# Designing a minibinder against an Aureoumbra lagunensis protein

The target is an AMP-dependent synthetase/ligase domain-containing protein from Aureoumbra lagunensis.

Target sequence: MLACTLRASSTVSKIAWRRSLSALTNKIDENVARAGEQIVLQYNSIGEGLKWTLKDTKRYASALASGLQEIGFVKGDSIATRLNNDRPEKHVALMAAMINGTYLVSIDPKISDPEKTRSILREHKCKMLIYDEPDIPHLESMAPEFTEHDAVMCKPLIVGGLPHLKYFVTIALDMQIASHNYAYFLAYDRGLRPTESSDGTLAYVDYSADDKRTEFTHSTILDSSPDVFPYLNALIKPTPLIYE

Starting binder sequence: MADFSGMTAEEALQKGAEIFLDGDLDESQQQKLSFATAKAYLRAKGIDPNKSQEALIEALREALDAVDELEERRQ

Structure prediction before any mutation:
């Protein structure tokens, strides 16, 4: 499947893509062109210390965006994460969602009620849940079908009451039961089909541990302060953001 | 179950691509194979296969590119 990508018409793709970007997306692309080699993100606890340039960040986000298009993500679709805010995988997923005109639903991993997680996934009709290995017990409680799936048979899982949820994606470096690996989606970069986004396009919905829900459009992110949205502000005003 | 023991990085990529195209594999089996190929590639280059997402992504790209190259040659 991922190795046998069929491309949309290249002529239409290039023209539509360039004309349909938000001010936020355009600003990030301008900064990549002007200062792409500048280190903007540093993750001291990942591996031996991960440092990403602005170009690196855009490269991984574009690759994930391409992988999502391959499996049928279209404008208005959503991706869910249950990841800590300091994970590069979450940051890449957010940028990939913006590239595709889709949005990210962030579920704080401290939300311990499985029915709350189910409710969020149902409300947004999330097609994908990206998670970390320590979260597996929560997933097993949320979706009993998860434990019954053969790890060798990594086919779309059907979860009762969540008919839109097709993909469990682990950020673990080894295969997990009933899951695709995050790295696999980024490896198969066949280029991007045309997408659309505008300043009013929804980009991010946050569900915090205290049941607070916050929504951001492309414009509200662009207008935000670093206190409110440090990750994307580091890309807009390219200054190193360090996660300890 | 593919055995990559003693192979160079290039040999691992070639064997992985052959199994991928010839093995009548479903999607899950293709993913498992691509992971095994990528980790064999990293080991052959002296790189810890569990080093990072970044290393794994790059190795998986090599494995998938090798599949595409072999498929094109067979046309």
């Amino acid at each position: 499947m991922l190795a046998c990508t069929l491309r949309a018409s290249s002529t239409v793709s290039k023209i539509a893509w360039r004309r349909s970007l938000s001010a936020l997306t355009n600003k990030i692309d301008e900064n990549v062109a002007r200062a792409g080699e500048q280190i903007v993100l540093q993750y001291n606890s990942i591996g031996e210390g991960l440092k990403w340039t602005l170009k690196d960040t855009k490269r991984y986000a574009s690759a994930l965006a391409s992988g999502l298009q391959e499996i049928g993500f279209v404008k208005g679709d959503s991706i869910a994460t249950r990841l800590n805010n300091d994970r590069p995988e979450k940051h890449v997923a957010l940028m990939a969602a913006m590239i595709n005109g889709t949005y990210l639903v962030s579920i704080d991993p401290k939300i311990s009620d499985p029915e709350k997680t189910r409710s969020i996934l149902r409300e947004h009709k999330c097609k994908m849940l990206i998670y970390d290995e320590p979260d597996i017990p929560h997933l097993e409680s949320m979706a009993p079908e998860f434990t019954e799936h053969d790890a060798v048979m990594c086919k779309p899982l059907i979860v009762g009451g969540l008919p839109h949820l097709k993909y469990f994606v682990t950020i673990a470096l080894d295969m997990q039961i009933a899951s695709h690996n995050y790295a696999y989606f980024l490896a198969y970069d066949r280029g991007l089909r045309p997408t659309e986004s505008s300043d009013g396009t929804l980009a991010y919905v946050d569900y915090s541990a205290d049941d607070k829900r916050t929504e951001f459009t492309h414009s509200t992110i662009l207008d935000s302060s670093p206190d409110v949205f440090p990750y994307l502000n580091a890309l807009i005003k390219p200054t190193p953001l360090i996660y300890e | 179950m593919a055995d990559f023991s003693g192979m160079t990085a290039e040999e691992a990529l070639q064997k992985g691509a052959e199994i991928f195209l010839d093995g009548d594999l479903d999607e899950s089996q293709q993913q498992k194979l691509s992971f095994a190929t990528a980790k064999a590639y990293l080991r052959a280059k002296g790189i810890d296969p569990n080093k990072s997402q970044e290393a794994l992504i790059e190795a998986l790209r090599e494995a998938l590119d090798a599949v595409d190259e072999l498929e094109e040659r067979r046309q």

All structures and binding outcomes described here are computed predictions, not measurements.

## Helix 3 beside the target's Ala183 to Ala187

What does the replacement Leu60Ile do in the binder's helix 3?

Result: Predicted binding is reduced, so the starting design remains the running best. Both side chains touch target Ala183, Tyr184 and Ala187, but binder Gln53 loses a hydrogen bond and Leu64 loses its contact with target Ala187. Isoleucine branches nearer the backbone, which may disturb how the helix sits.

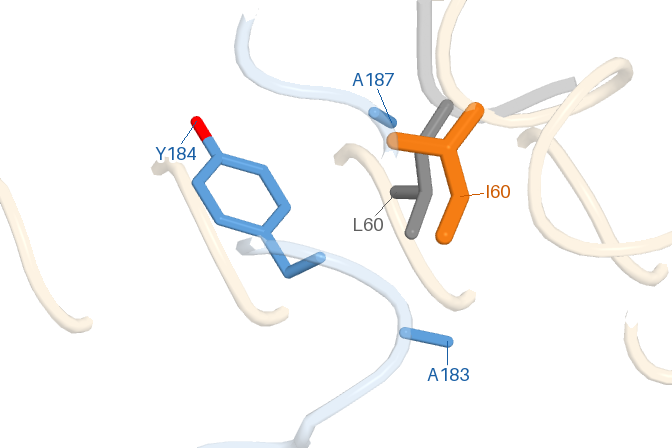
Leu60Ile, with the old side chain gray, the new one orange, and target Ala183, Tyr184 and Ala187 blue. Dashes in these pictures mark polar contacts in a single prediction; the text counts only contacts that most of the models share.

How does the candidate Leu60Glu + Arg61Ser fare?

Result: Computed binding goes down sharply, and no reliable complex is predicted. Leu60 lies against a largely nonpolar patch, and Arg61 hydrogen-bonds to the backbone of target Leu186. Burying a charge or losing that bond could each be costly.

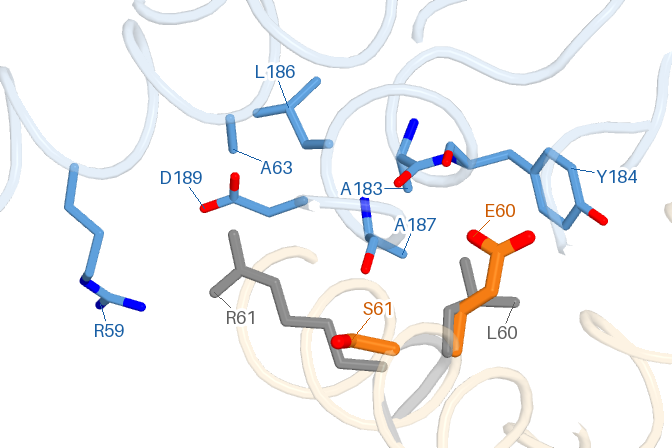
Leu60Glu + Arg61Ser, overlaid on the earlier design's pose, near target Arg59, Tyr184, Leu186 and Ala187.

## Helix 2 around the target's Tyr184

What follows from Gln31Met + Glu72Arg?

Result: Predicted binding is improved, and both replacements enter the running best. Gln31 touches only target Tyr184, whereas methionine also reaches Met153, Cys154 and Met175. Binder position 72, in helix 3, has no consistent contact either way. The added nonpolar packing is the likelier cause, although neither replacement is tested alone.

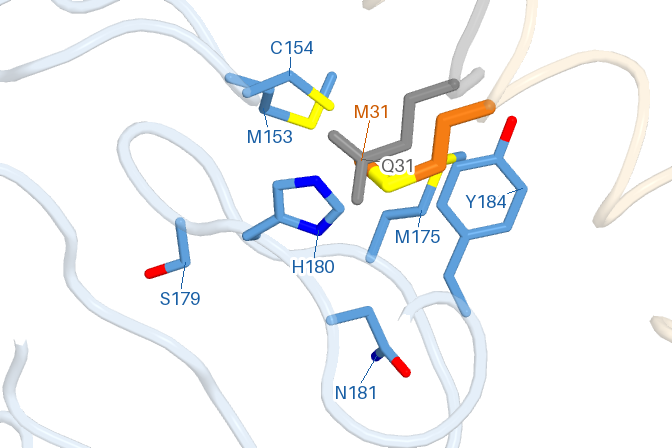
Gln31Met among target Met153, Cys154, Met175 and Tyr184.

One helical turn along, what does Ser34His do?

Result: Computed binding goes up, and His34 is carried forward. Serine only grazes target Tyr184, while histidine rests against it. The larger ring probably covers more of the tyrosine, outweighing the contact that binder Leu64 loses there.

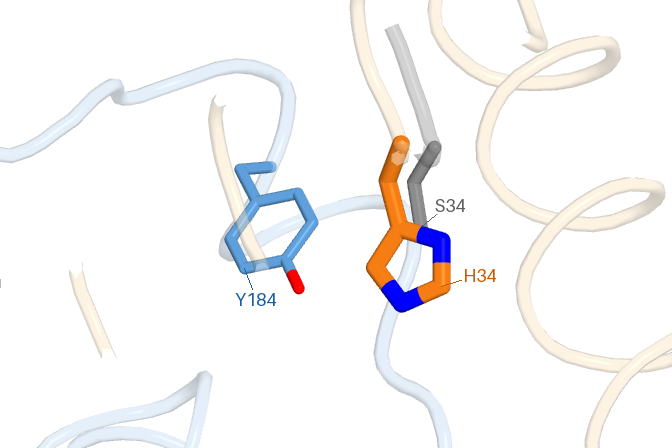
Ser34His beside target Tyr184.

## Along both contact helices

How does Gln30Arg + Arg61His, with one replacement in each helix, compare?

Result: Predicted binding is reduced. Position 30 loses its faint contact with target Tyr184. His61 avoids the like-charge approach to target Arg59 and moves its hydrogen bond from the target's backbone at Leu186 to Ala187. The binder shifts, however, and its Met31 leaves target Cys154. Either replacement could be responsible.

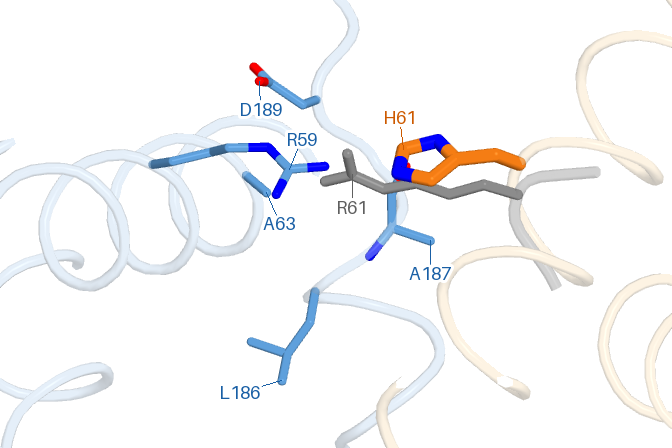
Arg61His near target Arg59, Leu186 and Ala187.

What happens with Glu54Tyr, early in helix 3?

Result: Computed binding goes down. Glutamate hydrogen-bonds to target Trp52. Tyrosine instead lies against a broad patch including target Leu50, Trp52 and Tyr60, and hydrogen-bonds to Glu89 and Tyr182. Binder Phe35 loses touch with target Asp174, but the contacts do not clearly explain the decline.

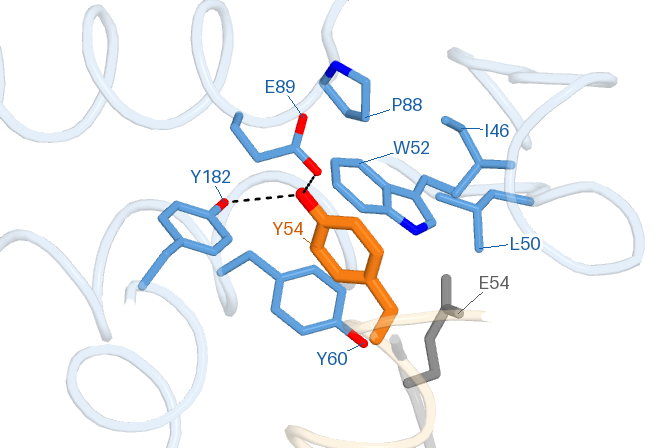
Glu54Tyr among target Leu50, Trp52, Tyr60, Glu89 and Tyr182.

What is the effect of Ile57Lys, a turn farther along?

Result: Predicted binding is greatly reduced, with no dependable placement of the binder. Isoleucine nestles among target Tyr60, Ala183 and Leu186, a hydrophobic site that probably cannot compensate for burying lysine's charge.

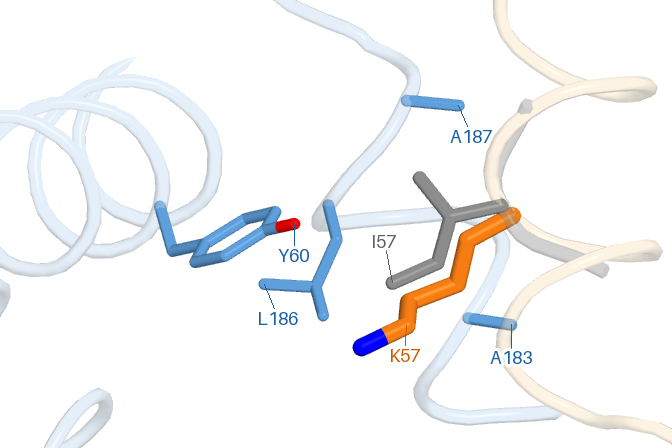
Ile57Lys with target Tyr60, Ala183, Leu186 and Ala187.

Where does Gln30Val + Lys39Leu, in helix 2, lead?

Result: Computed binding falls steeply, and the binder's position becomes uncertain. Gln30 hardly meets the target, but Lys39 forms a salt bridge with target Asp174 and a hydrogen bond to the backbone of Leu173. Leucine's side chain can do neither, a plausible explanation that this paired change cannot confirm.

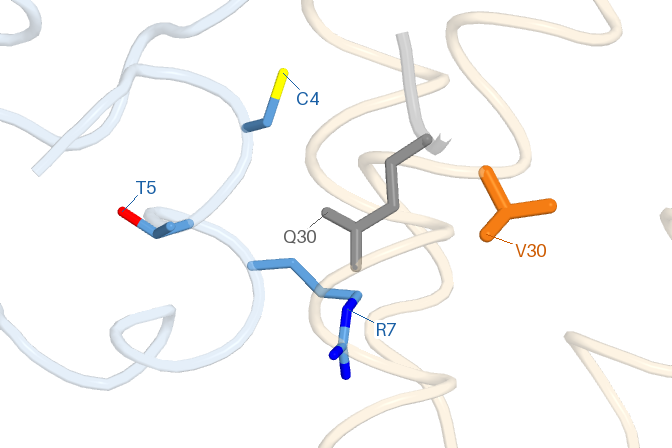
Gln30Val, overlaid on the earlier design's pose, with target Cys4, Thr5 and Arg7.

What does Gln53Leu bring to helix 3?

Result: Predicted binding is improved, making this candidate the running best. Leucine gives up a hydrogen bond to target Glu89, keeps the contact with Leu173 and adds Trp52. A nonpolar side chain seems to suit these two hydrophobic neighbors. Elsewhere, binder Ser28 gains a hydrogen bond to the target's backbone while Arg61 loses one.

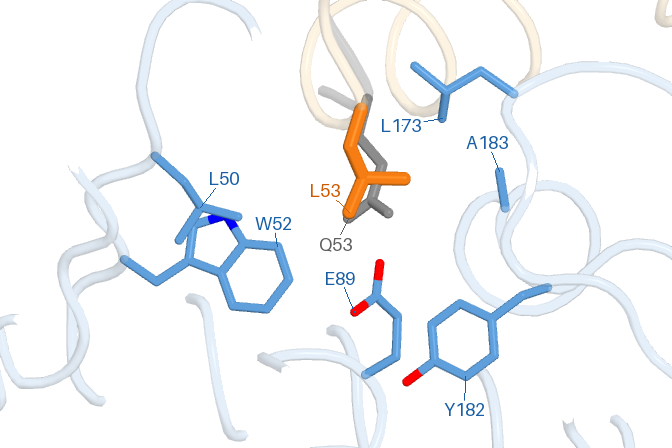
Gln53Leu near target Trp52, Glu89 and Leu173.

## The target's Ala183 and the loops around Met153 and Met175

How does helix 3 respond to Leu60Gln?

Result: Computed binding goes down by a large margin. Leucine sits against target Ala183 and Tyr184. Glutamine hydrogen-bonds to the backbone of Ala183 and touches Tyr184 and Ala187, but the binder moves, pulling its Met31 off target Met153 and Cys154. Even an uncharged polar group appears to fit poorly here.

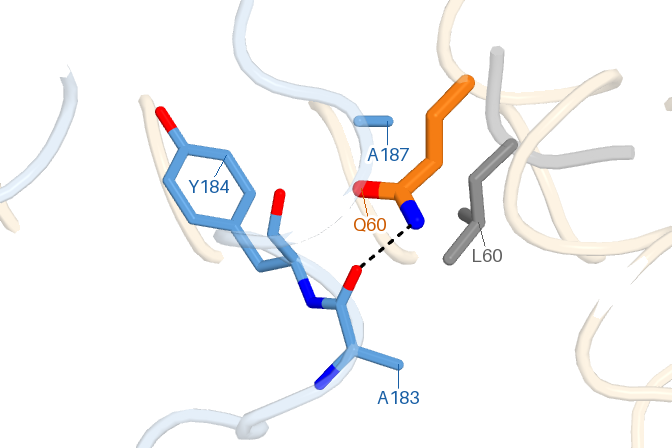
Leu60Gln beside target Ala183, Tyr184 and Ala187.

Over in helix 2, what comes of Met31Arg?

Result: Predicted binding is much reduced. Methionine touches target Met153, Cys154, Met175, His180 and Tyr184, while arginine keeps only His180. Its new hydrogen bond to that histidine is apparently a poor exchange for broad nonpolar packing.

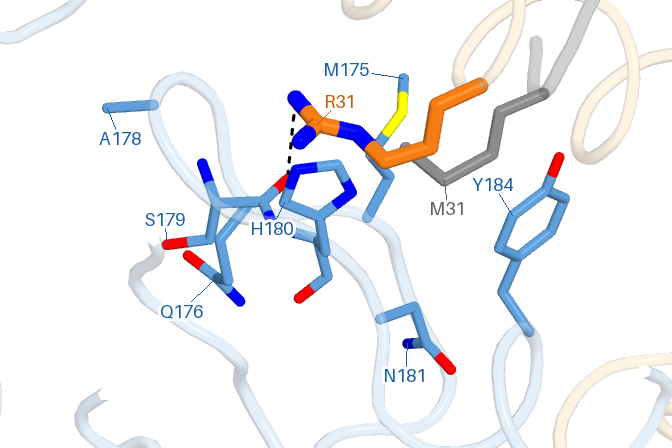
Met31Arg with target Met175, His180 and Tyr184.

What about Ser28Asp, a turn earlier?

Result: Predicted binding is essentially unchanged, and the running best keeps serine. Aspartate retains the hydrogen bond to the backbone of target Met153, adds one to that of Cys154 and touches Val152. Binder Met31 loses its contact with target His180, which may offset these gains.

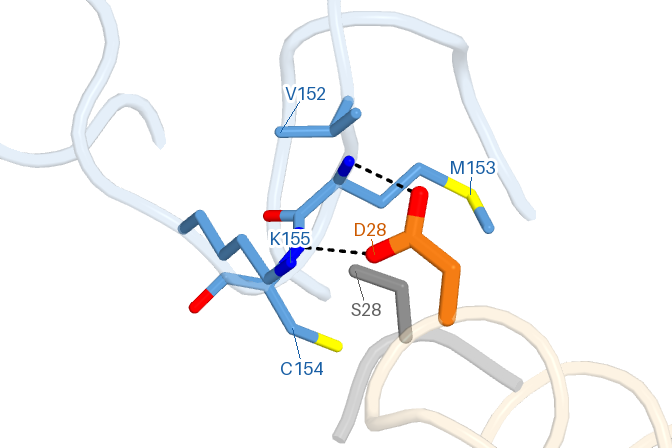
Ser28Asp beside target Val152, Met153, Cys154 and Lys155.

How does Leu56His, in helix 3, turn out?

Result: Computed binding drops heavily. Leucine bridges target Leu173 and Ala183, whereas histidine reaches only Leu173. The binder shifts, and its Ser28 and Met31 both lose target Met153. The flat, polar ring probably cannot fill the space as leucine does.

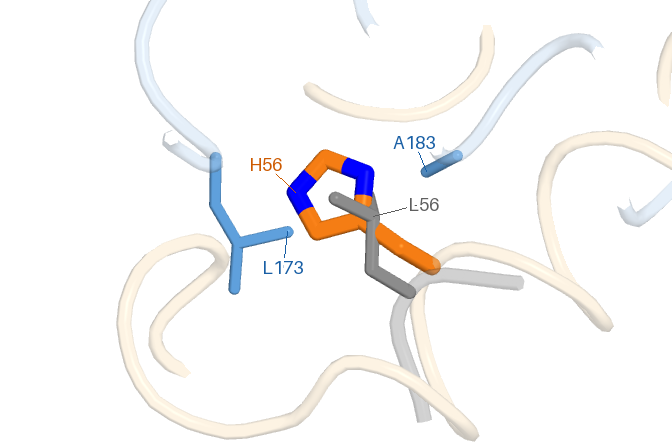
Leu56His with target Leu173 and Ala183.

What does Glu27Asp do in helix 2?

Result: Computed binding stays about level, and Glu27 remains. Both acids only brush target Cys154, so shortening the side chain presumably leaves little to gain or lose.

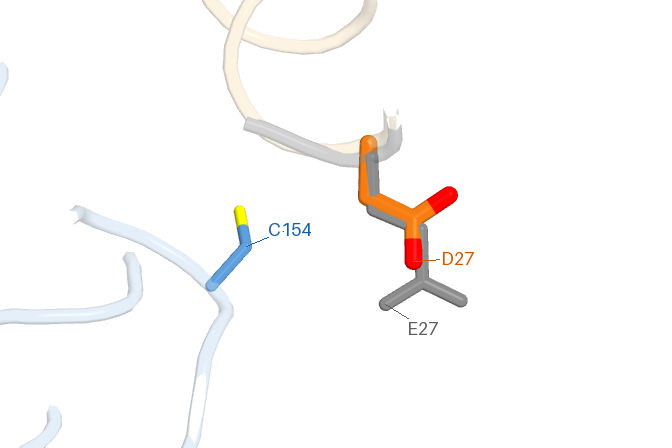
Glu27Asp near target Cys154.

What happens when Met31Arg + Leu53Arg alters both helices?

Result: Predicted binding is severely reduced, and no trustworthy arrangement emerges. Charged side chains replace both the methionine that spans the target's loops and the leucine against target Trp52 and Leu173. Met31Arg is very damaging alone, so the share due to Leu53Arg is unknown.

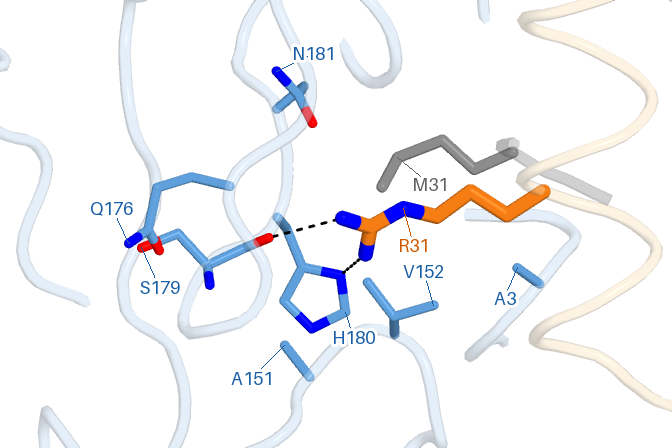
Met31Arg with target Val152, Gln176, Ser179, His180 and Asn181.

How does Ile57Phe fare in helix 3?

Result: Computed binding goes far down, and the complex cannot be modelled with confidence. Isoleucine fits among target Tyr60, Ala183, Leu186 and Ala187. Phenylalanine is also hydrophobic, so, taken with the lysine result, this suggests that size and shape matter as well as polarity.

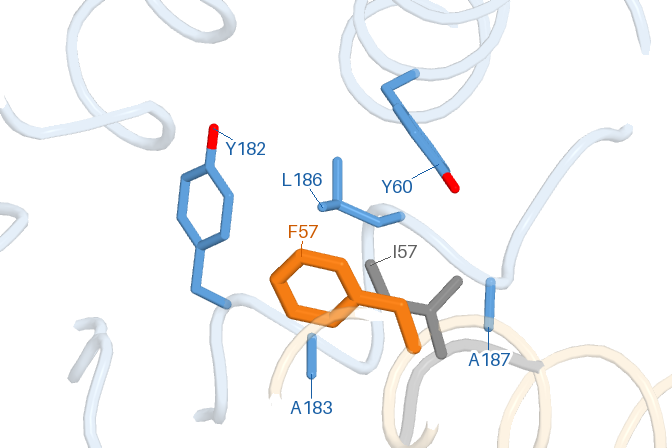
Ile57Phe among target Tyr60, Tyr182, Ala183, Leu186 and Ala187.

What does Leu56Asn do at the neighboring position?

Result: Predicted binding is reduced, and Leu56 stays. Asparagine holds neither target Leu173 nor Ala183, and the binder shifts, again losing contacts with target Met153 and Cys154. As with histidine, the loss of leucine's bridge seems to unsettle helix 2 as well.

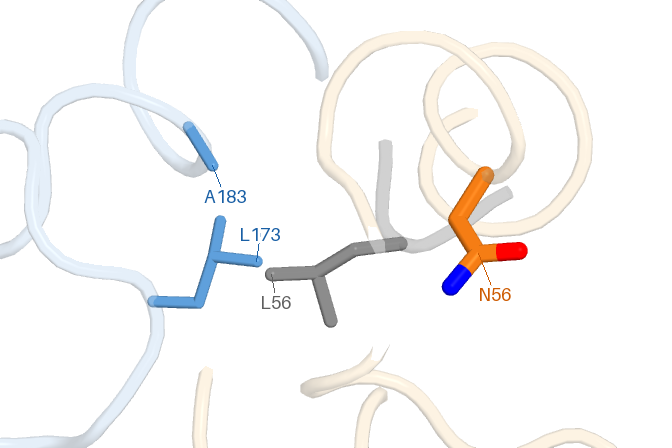
Leu56Asn with target Leu173 and Ala183.

## The whole interface

The overall best design carries Gln31Met + Ser34His + Gln53Leu + Glu72Arg, and its predicted binding is greatly improved over the start.

Final binder sequence: MADFSGMTAEEALQKGAEIFLDGDLDESQQMKLHFATAKAYLRAKGIDPNKSLEALIEALREALDAVDELERRRQ

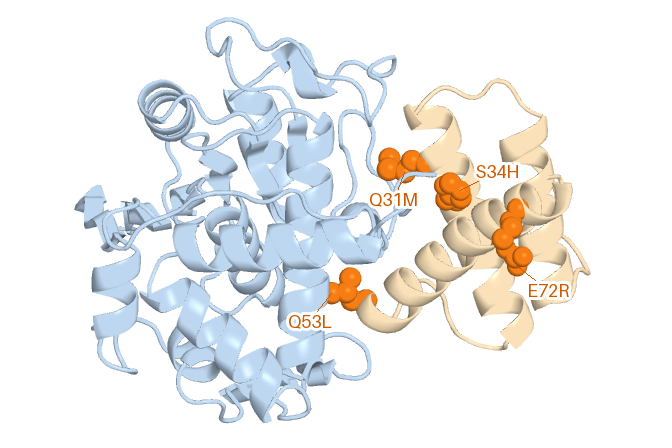
The final complex, with the target pale blue, the binder pale orange and the side chains that differ from the start as orange spheres.

On the binder's helix 2, the predictions favor a flexible nonpolar side chain, Met31, against target Met153, Cys154 and Met175, and a ring, His34, against target Tyr184. Binder Lys39 supplies a positive partner for target Asp174 and seems worth keeping. Binder Lys32 and Phe35 also touch target Met175, although no candidate tests them.

On helix 3, they favor aliphatic side chains of particular shapes. Leu53 meets target Trp52 and Leu173, Leu56 bridges target Leu173 and Ala183, Ile57 fits beside target Tyr60 and Leu186, and Leu60 covers target Ala183 and Tyr184.

The predictions argue against arginine at binder position 31, polar or charged residues at 56, 57 and 60, tyrosine at 54, phenylalanine at 57 and isoleucine at 60. Positions 27 and 28 accept aspartate without benefit. Overall, they favor preserving the nonpolar fit of both helices over adding hydrogen bonds at its expense.